# Substitutions in a minibinder against a DUF6883 protein

The target is a DUF6883 domain-containing protein from Bacillota.

Target sequence: MGGRGSASGKKAHLPNYKNAVIDTHGKFKNYLLNPTKSAGKADFFNSIGYNMRNYKTFERDIRSGLKNNPAIVYKTNKYGHTAYSVDMELGINKKKNVITGWQIDNGEKKPRFITAYPKKKGGK

Starting minibinder: SLKKAQKKLKKEIKAILKLADKGKIKKARKKFDKAMKVYQDLSEKAKKIEPEVIDLYMEATITLNNQ

Backbone model:
């Protein structure tokens, strides 16, 4: 048994994370960081320093997070693709825990970015 | 229509996530199982799924389909 963390069953990185596909204009600039379109998520990301003007920094920080953090794999259903989450710290002036969601489509090798949102404290 | 179906699914997934936020995980999962079938059917029929629908579906997947 490992010390502070698990010594067995260690989580791997997002498969093929170096080649992860991100639609940075569509997903970041025009959606997650756009306060009128983001299902409320833009307020959070704005609060930690990301906005429509620095979306490339948001991408850089997320890609660094993929390098530095393990992934969790999820089954979605019999029709589905493989979903992954990667928890990471993001922020310009202050850091917050963010869950990023990725998908490797059935038959594909590269994960693609789906979404990001703040990790909730206290859980459910 | 496919546009109308996506709008309905978006609303349903938001409600599912609210249930999960309230700790009603079992009820949220049962509703999400049904939403998964609707999503897969839409993804087969529609040329494009709206980004917000995809976003919410992934968030619900991560929240409710614990490994």
């Amino acid at each position: 048994m490992g010390g502070r963390g698990s010594a067995s069953g260690k989580k791997a990185h997002l498969p093929n994370y170096k080649n992860a596909v991100i639609d940075t204009h569509g997903k970041f600039k025009n959606y997650l960081l756009n306060p009128t379109k983001s299902a409320g998520k833009a307020d959070f990301f704005n609060s930690i320093g990301y906005n429509m003007r620095n979306y490339k920094t948001f991408e850089r920080d997320i890609r660094s997070g993929l390098k530095n953090n393990p992934a969790i794999v999820y089954k979605t259903n019999k029709y589905g693709h493989t979903a992954y989450s990667v928890d990471m710290e993001l922020g310009i002036n202050k850091k917050k825990n963010v869950i990023t969601g990725w998908q490797i489509d059935n038959g594909e090798k590269k994960p693609r970015f789906i979404t990001a949102y703040p990790k909730k404290k206290g859980g459910k | 229509s496919l546009k109308k179906a996506q709008k309905k699914l978006k609303k349903e997934i938001k409600a599912i996530l609210k249930l999960a936020d309230k700790g009603k995980i079992k009820k949220a999962r049962k509703k999400f199982d049904k939403a998964m079938k609707v999503y897969q059917d839409l993804s087969e029929k529609a040329k494009k799924i709206e980004p917000e629908v995809i976003d919410l579906y992934m968030e619900a997947t991560i929240t409710l389909n614990n490994q």

All structures and binding effects here are predictions, and none of these binders has been made or tested.

## Design 1

The first design combines I25Y in helix 2 with E59Y and I62V in helix 3, and predicted affinity falls sharply. In the parent sequence, meaning the best design so far, binder Glu59 forms a salt bridge with target Lys41 and rests against target Tyr117. Binder Ile62 lies on the target's strand residues Tyr74, Ser85 and Ile99, while binder Ile25 is peripheral. The variant has no reliable pose, so the cause is unresolved.

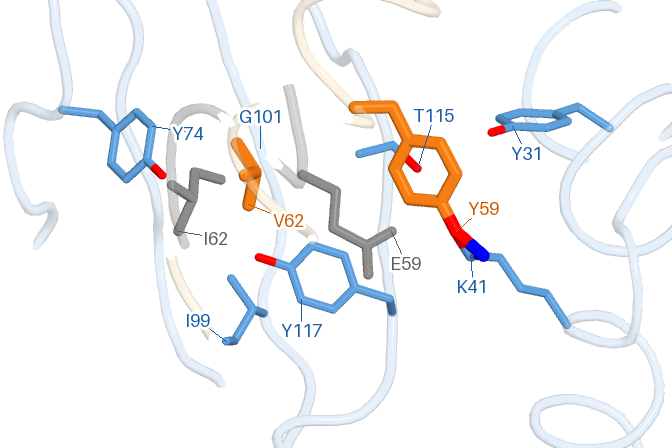
I62V and E59Y near target Lys41, Tyr74, Ile99 and Tyr117, with old side chains gray, new ones orange and target residues blue. Here and below, any dashes link polar atoms that lie close in one sampled model; the text goes by what most predictions agree on, which may be fewer bonds.

## Design 2

With E59D, N65A and Q67R, the binder is far less likely to bind, by the model. Binder Asn65 and Gln67 only graze the target in the parent. Aspartate keeps the charge at 59 but may be too short for target Lys41, a guess that cannot be checked without a dependable pose.

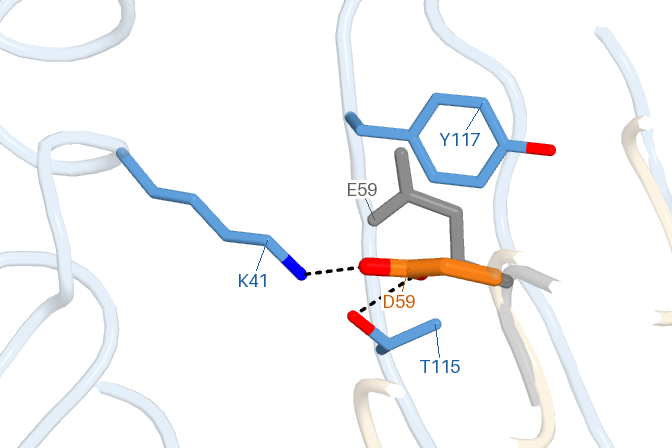
E59D beside target Lys41, Thr115 and Tyr117.

## Design 3

Q67M leaves computed binding about the same. The binder's terminal glutamine brushes target Val73 and Tyr74, and methionine finds no lasting partner. The starting design remains the parent.

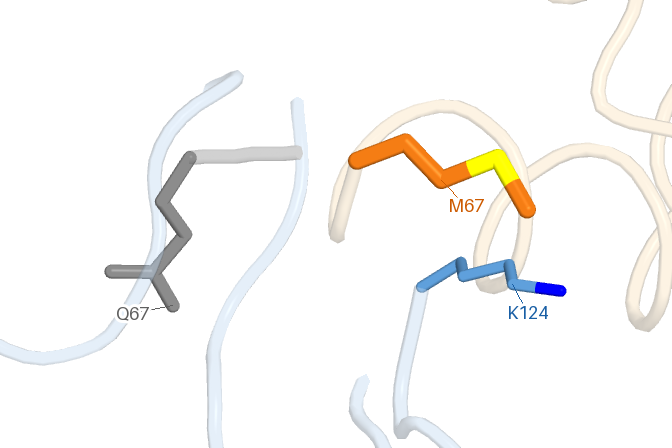
Q67M with target Lys124, the old binder superimposed on the new pose.

## Design 4

Q67H performs on a par with the parent in silico. Histidine also makes no persistent contact, suggesting that the binder's last residue contributes little.

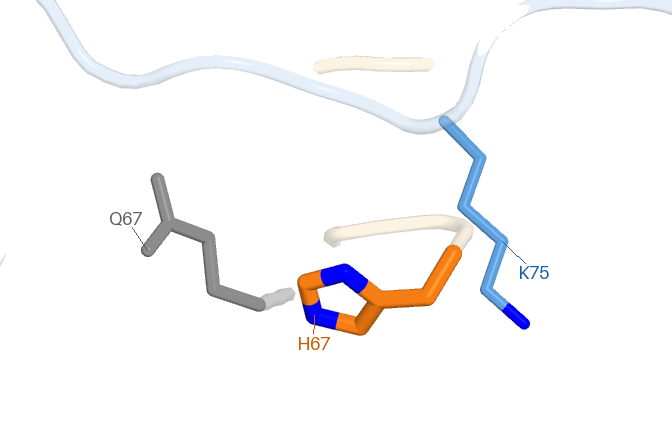
Q67H with target Lys75, the old binder superimposed on the new pose.

## Design 5

Y57I, E59S and I62P together bring a steep decrease in predicted affinity. No trustworthy pose emerges. Binder Tyr57 had only marginal contact, but serine removes the charge facing target Lys41, and proline, lacking a backbone NH, may disrupt helix 3.

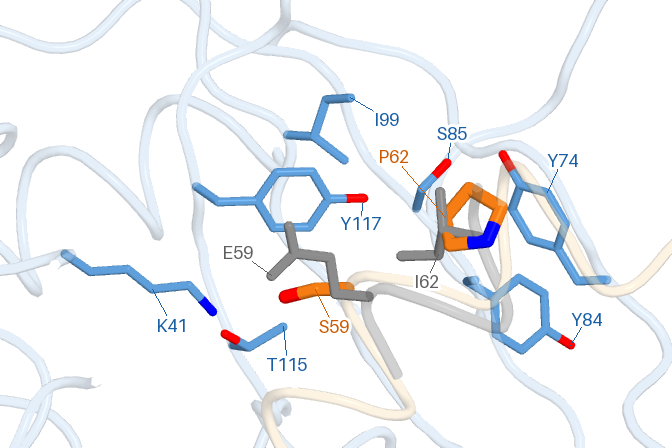
I62P and E59S, superimposed on the earlier pose, near target Lys41, Tyr74, Ser85 and Tyr117.

## Design 6

Computed binding goes up with E59Q. Binder Gln59 trades the salt bridge with target Lys41 for a hydrogen bond and still lies against target Tyr117. A neutral polar group of the same reach evidently suffices, though the contacts do not explain why it does better. This becomes the parent sequence.

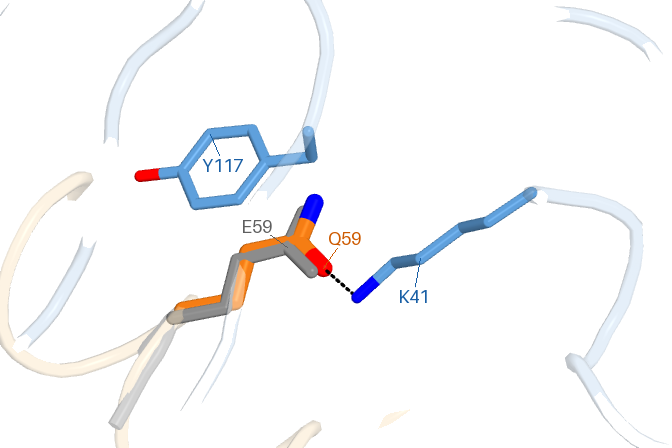
E59Q beside target Lys41 and Tyr117.

## Design 7

Combining I54S, Q59E and N65Q in helix 3 increases predicted affinity. Binder Ser54 exchanges hydrophobic contact with target Ile114 for a hydrogen bond to target Lys27. Binder Glu59 restores the bridge to target Lys41, while binder Gln65 sits more loosely on target Tyr74 than asparagine did.

Nearby, binder Pro51, Glu52 and Asp55 gain contact with target Tyr31, Ala39 and Lys41, respectively, although binder Glu44 loses its hydrogen bond to target Tyr79. Helix 3 may be better seated, but no single substitution can take the credit. All three carry forward.

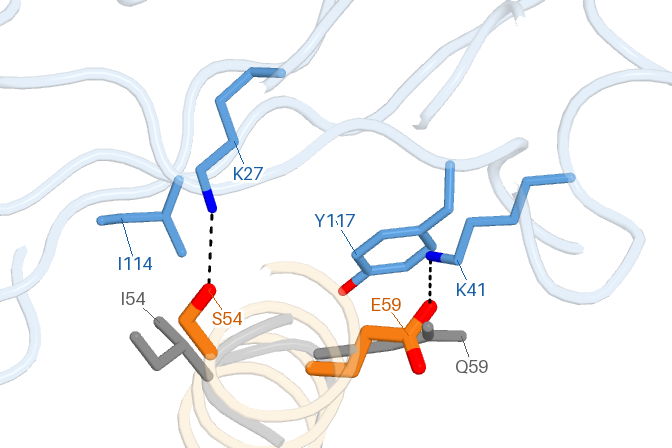
Q59E and I54S near target Lys27, Lys41, Ile114 and Tyr117.

## Design 8

E52Q makes no appreciable difference to predicted affinity. This helix 3 residue moves from target Ala39 to Tyr31, while binder Lys37 meets target Tyr79 and binder Lys48 pairs with target Asp23. The charge at 52 appears dispensable, but the substitution is not kept.

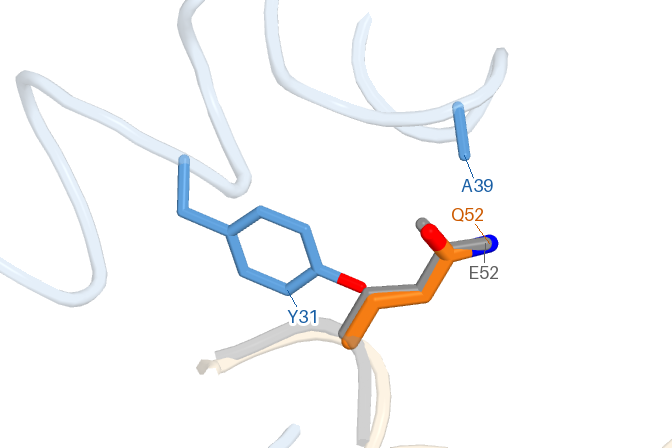
E52Q beside target Tyr31 and Ala39.

## Design 9

K37D in helix 2 with T61I in helix 3 outperforms the parent in silico. Binder Lys37 had no stable partner, whereas Asp37 forms a salt bridge with Lys78 and a hydrogen bond with Tyr79 in a target loop. Replacing threonine's hydroxyl with hydrocarbon, binder Ile61 keeps target Tyr74 and also reaches Ala83.

Binder Gln40 gains a hydrogen bond to target His81, while binder Asp21 and Ile62 lose target Lys120 and Ile99, respectively. Charge matching, fuller packing or both could explain the gain. The pair joins the parent sequence.

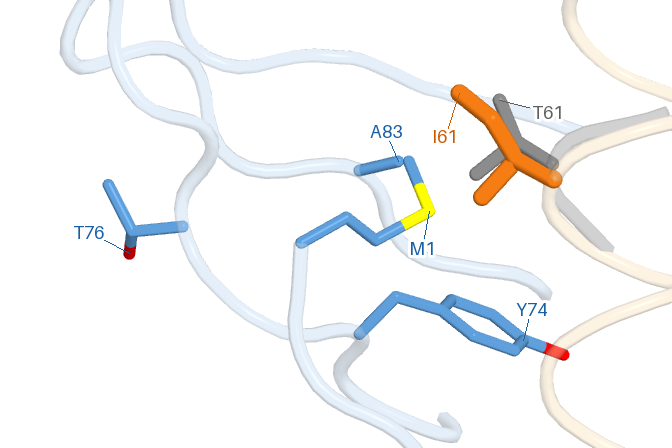
T61I near target Tyr74, Thr76 and Ala83.

## Design 10

Computed binding drops steeply with D37P, D55E and I62L. Binder Pro37 still touches target Tyr79 but loses both polar links to that loop and may distort helix 2. Binder Asp55 had hydrogen-bonded to target Tyr31 and Thr115 and paired with Lys41. The longer glutamate keeps the Tyr31 bond but pairs with target Lys27, which binder Ser54 releases. Binder Leu62 retains isoleucine's partners, so the lost polar contacts are the more visible suspects.

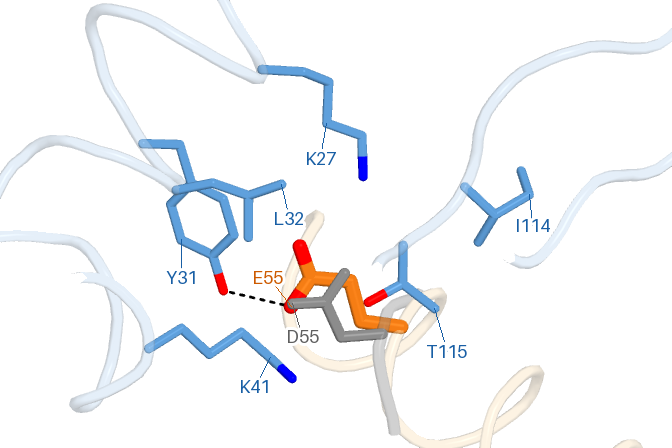
D55E among target Lys27, Tyr31, Lys41 and Thr115.

## Design 11

A design carrying E52D, D55S and I62G is less likely to bind, by the model. Binder Asp52 touches target Tyr31 but no longer Ala39. Binder Ser55 keeps the hydrogen bond to target Thr115 but loses the bond to Tyr31 and the bridge to Lys41. Without a side chain, binder Gly62 scarcely meets target Tyr74 and Tyr117. The pose shifts, plausibly because the smaller residues anchor helix 3 less well.

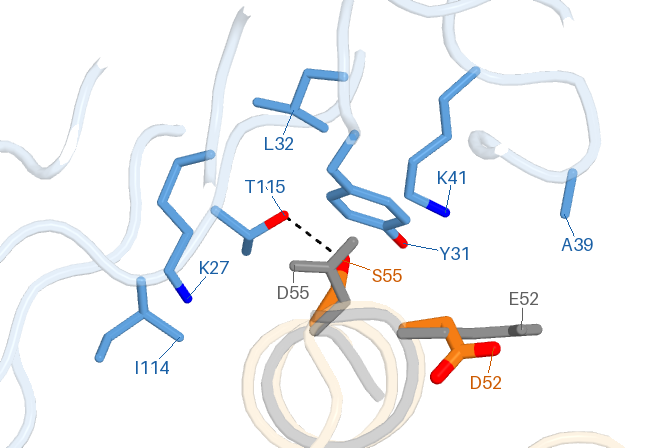
D55S and E52D near target Tyr31, Ala39, Lys41 and Thr115.

## Design 12

I61V plus I62T underperforms by a wide margin in silico. Binder Val61 no longer reaches target Ala83, and binder Thr62 leaves target Ser85 while hydrogen-bonding to target Tyr117. The binder moves, losing hydrogen bonds to target Tyr79 and Lys27. These target strands seem to favor hydrophobic bulk over an added polar group.

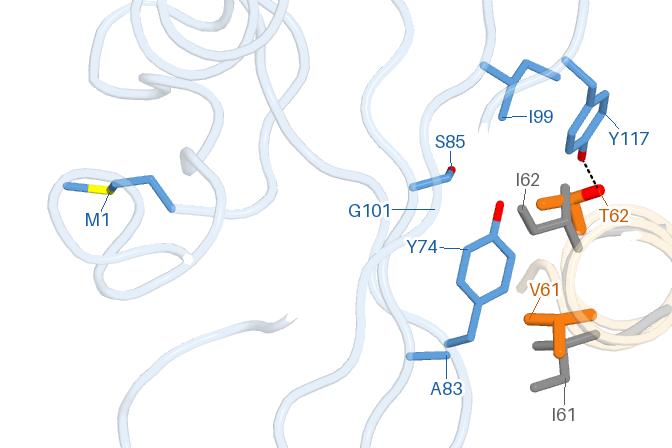
I62T and I61V near target Tyr74, Ala83, Ser85 and Tyr117.

## Design 13

Predicted affinity decreases with M58H and E59L. In helix 3, the flexible binder Met58 fits against target Ala83, Gly101, Trp102, Ile114 and Thr115. Histidine hydrogen-bonds to the backbone of target Tyr84 and Trp102 but gives up packing on Ala83 and Trp102. Binder Leu59 keeps target Tyr117 yet has no polar group for Lys41. Either loss could outweigh the new bonds.

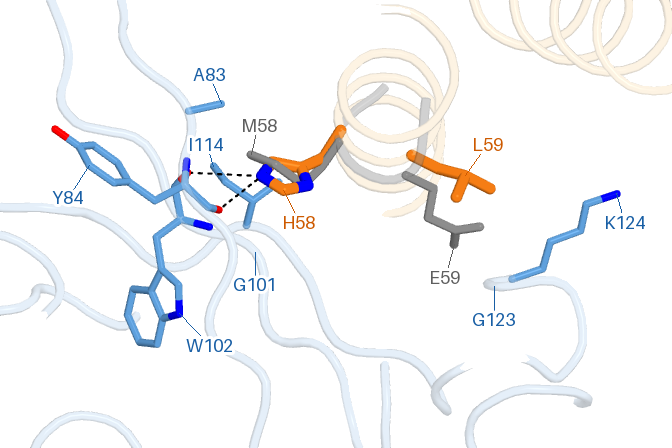
M58H and E59L near target Ala83, Tyr84, Gly101, Trp102 and Ile114.

## Design 14

E52I, Y57F and E59K make the binder much less likely to bind, by the model. Binder Ile52 loses target Tyr31 and Ala39, and position 57 stays marginal. Binder Lys59 forfeits the bridge to target Lys41 and lies near target Lys120 in a shifted pose. Repulsion between like charges probably contributes.

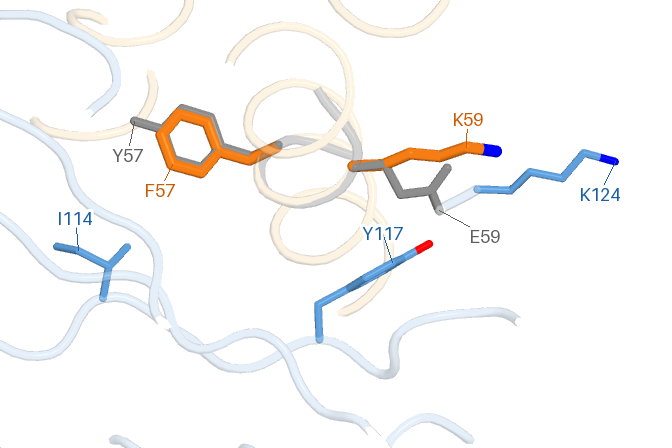
E59K and Y57F with target Ile114, Tyr117 and Lys124, the old binder superimposed on the new pose.

## Design 15

I62Y alone sends computed binding far down. Binder Tyr62 contacts target Ser85 and Ile99 but leaves Tyr74 and Tyr117. The binder repositions, with its Phe32 and Met36 now on target Tyr74 and its Asp37 stripped of both polar links. The ring seems too bulky for isoleucine's site, with consequences that extend to helix 2.

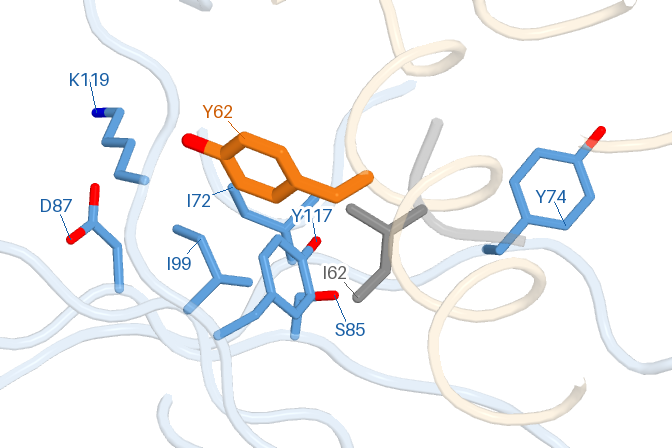
I62Y among target Tyr74, Ser85, Ile99 and Tyr117.

## Design 16

The combination of E59M, I62K and Q65K greatly decreases predicted affinity. Binder Met59 keeps target Tyr117 but not Lys41. Binder Lys62 abandons isoleucine's site and pairs with target Asp87, close to the like-charged Lys119, while binder Lys65 meets target Ile72. The new salt bridge comes with a displaced pose and apparently cannot repay the lost contacts.

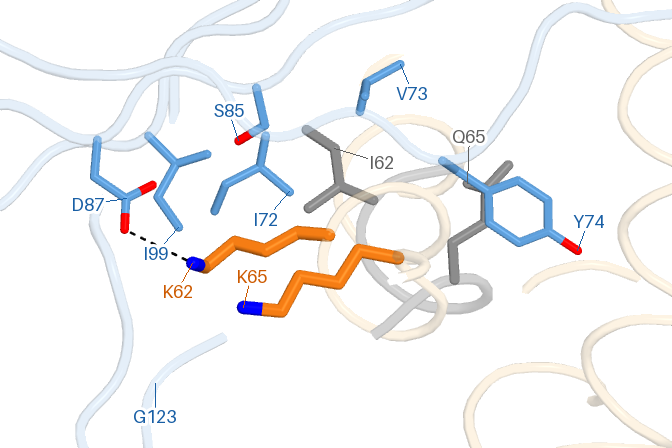
I62K and Q65K near target Ile72, Tyr74, Asp87 and Ile99.

## Design 17

D55Y underperforms the parent in silico. Binder Tyr55 spreads over target Tyr31, Leu32, Lys41, Thr115 and Tyr117, but aspartate's hydrogen bonds and salt bridge disappear. As the only substitution, it suggests that this polar network is worth more than broader packing.

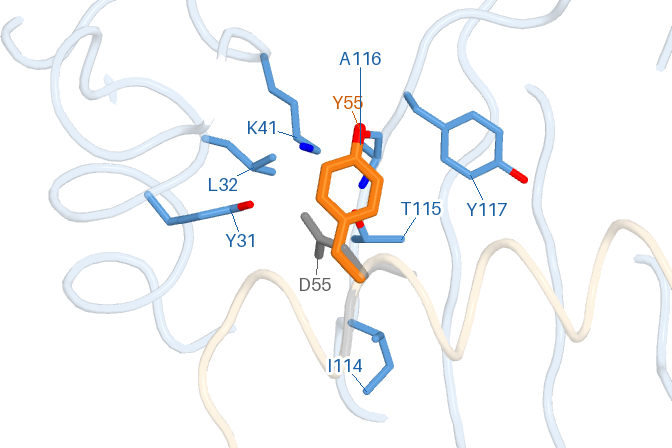
D55Y among target Tyr31, Leu32, Lys41, Thr115 and Tyr117.

## Design 18

With D37E, computed binding holds roughly steady. Binder Glu37 keeps the bridge to target Lys78, which binder Asp41 now also engages, while hydrogen bonds to target Tyr79 and His81 are lost. This loop appears to accept either acid. The parent is retained.

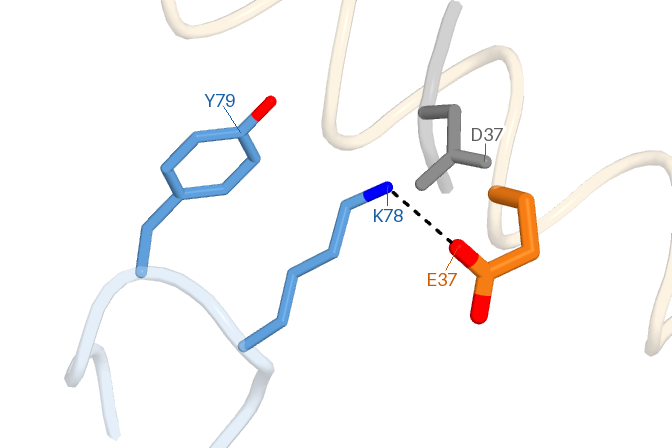
D37E beside target Lys78 and Tyr79.

## The best design and what the target favors

Design 9 is the best overall, with a confidently modelled interface and predicted affinity far above the start. It carries K37D, I54S, T61I and N65Q, with position 59 back at glutamate.

Final sequence: SLKKAQKKLKKEIKAILKLADKGKIKKARKKFDKAMDVYQDLSEKAKKIEPEVSDLYMEAIITLQNQ

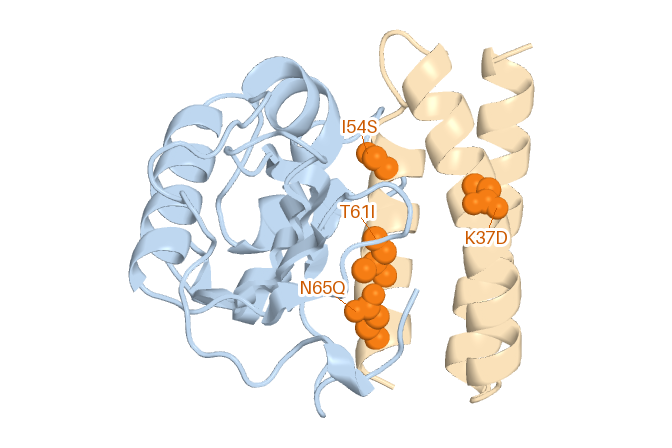
The final complex, with the target pale blue, the binder pale orange and side chains that differ from the start as orange spheres.

The predictions favor a hydrophobic patch on binder helix 3, with Met58 against target Ala83, Gly101, Trp102 and Ile114, and isoleucines at 61 and 62 around target Tyr74. Beside it they favor polar residues: binder Asp55 for target Tyr31, Lys41 and Thr115, and glutamate or glutamine at 59 for Lys41. Binder Ser54 facing target Lys27 and an acid at 37 facing target Lys78 also fit, although each arrived alongside other substitutions, as did Ile61. Binder position 67 tolerates change, and 52 accepts glutamine.

The clearest things to avoid are tyrosines at binder positions 55 and 62, each of which lowers predicted affinity by itself. Evidence from combined substitutions also argues against shrinking 61 or 62, putting lysine at 59 or 62, making 59 nonpolar, and placing proline within the contacting helices.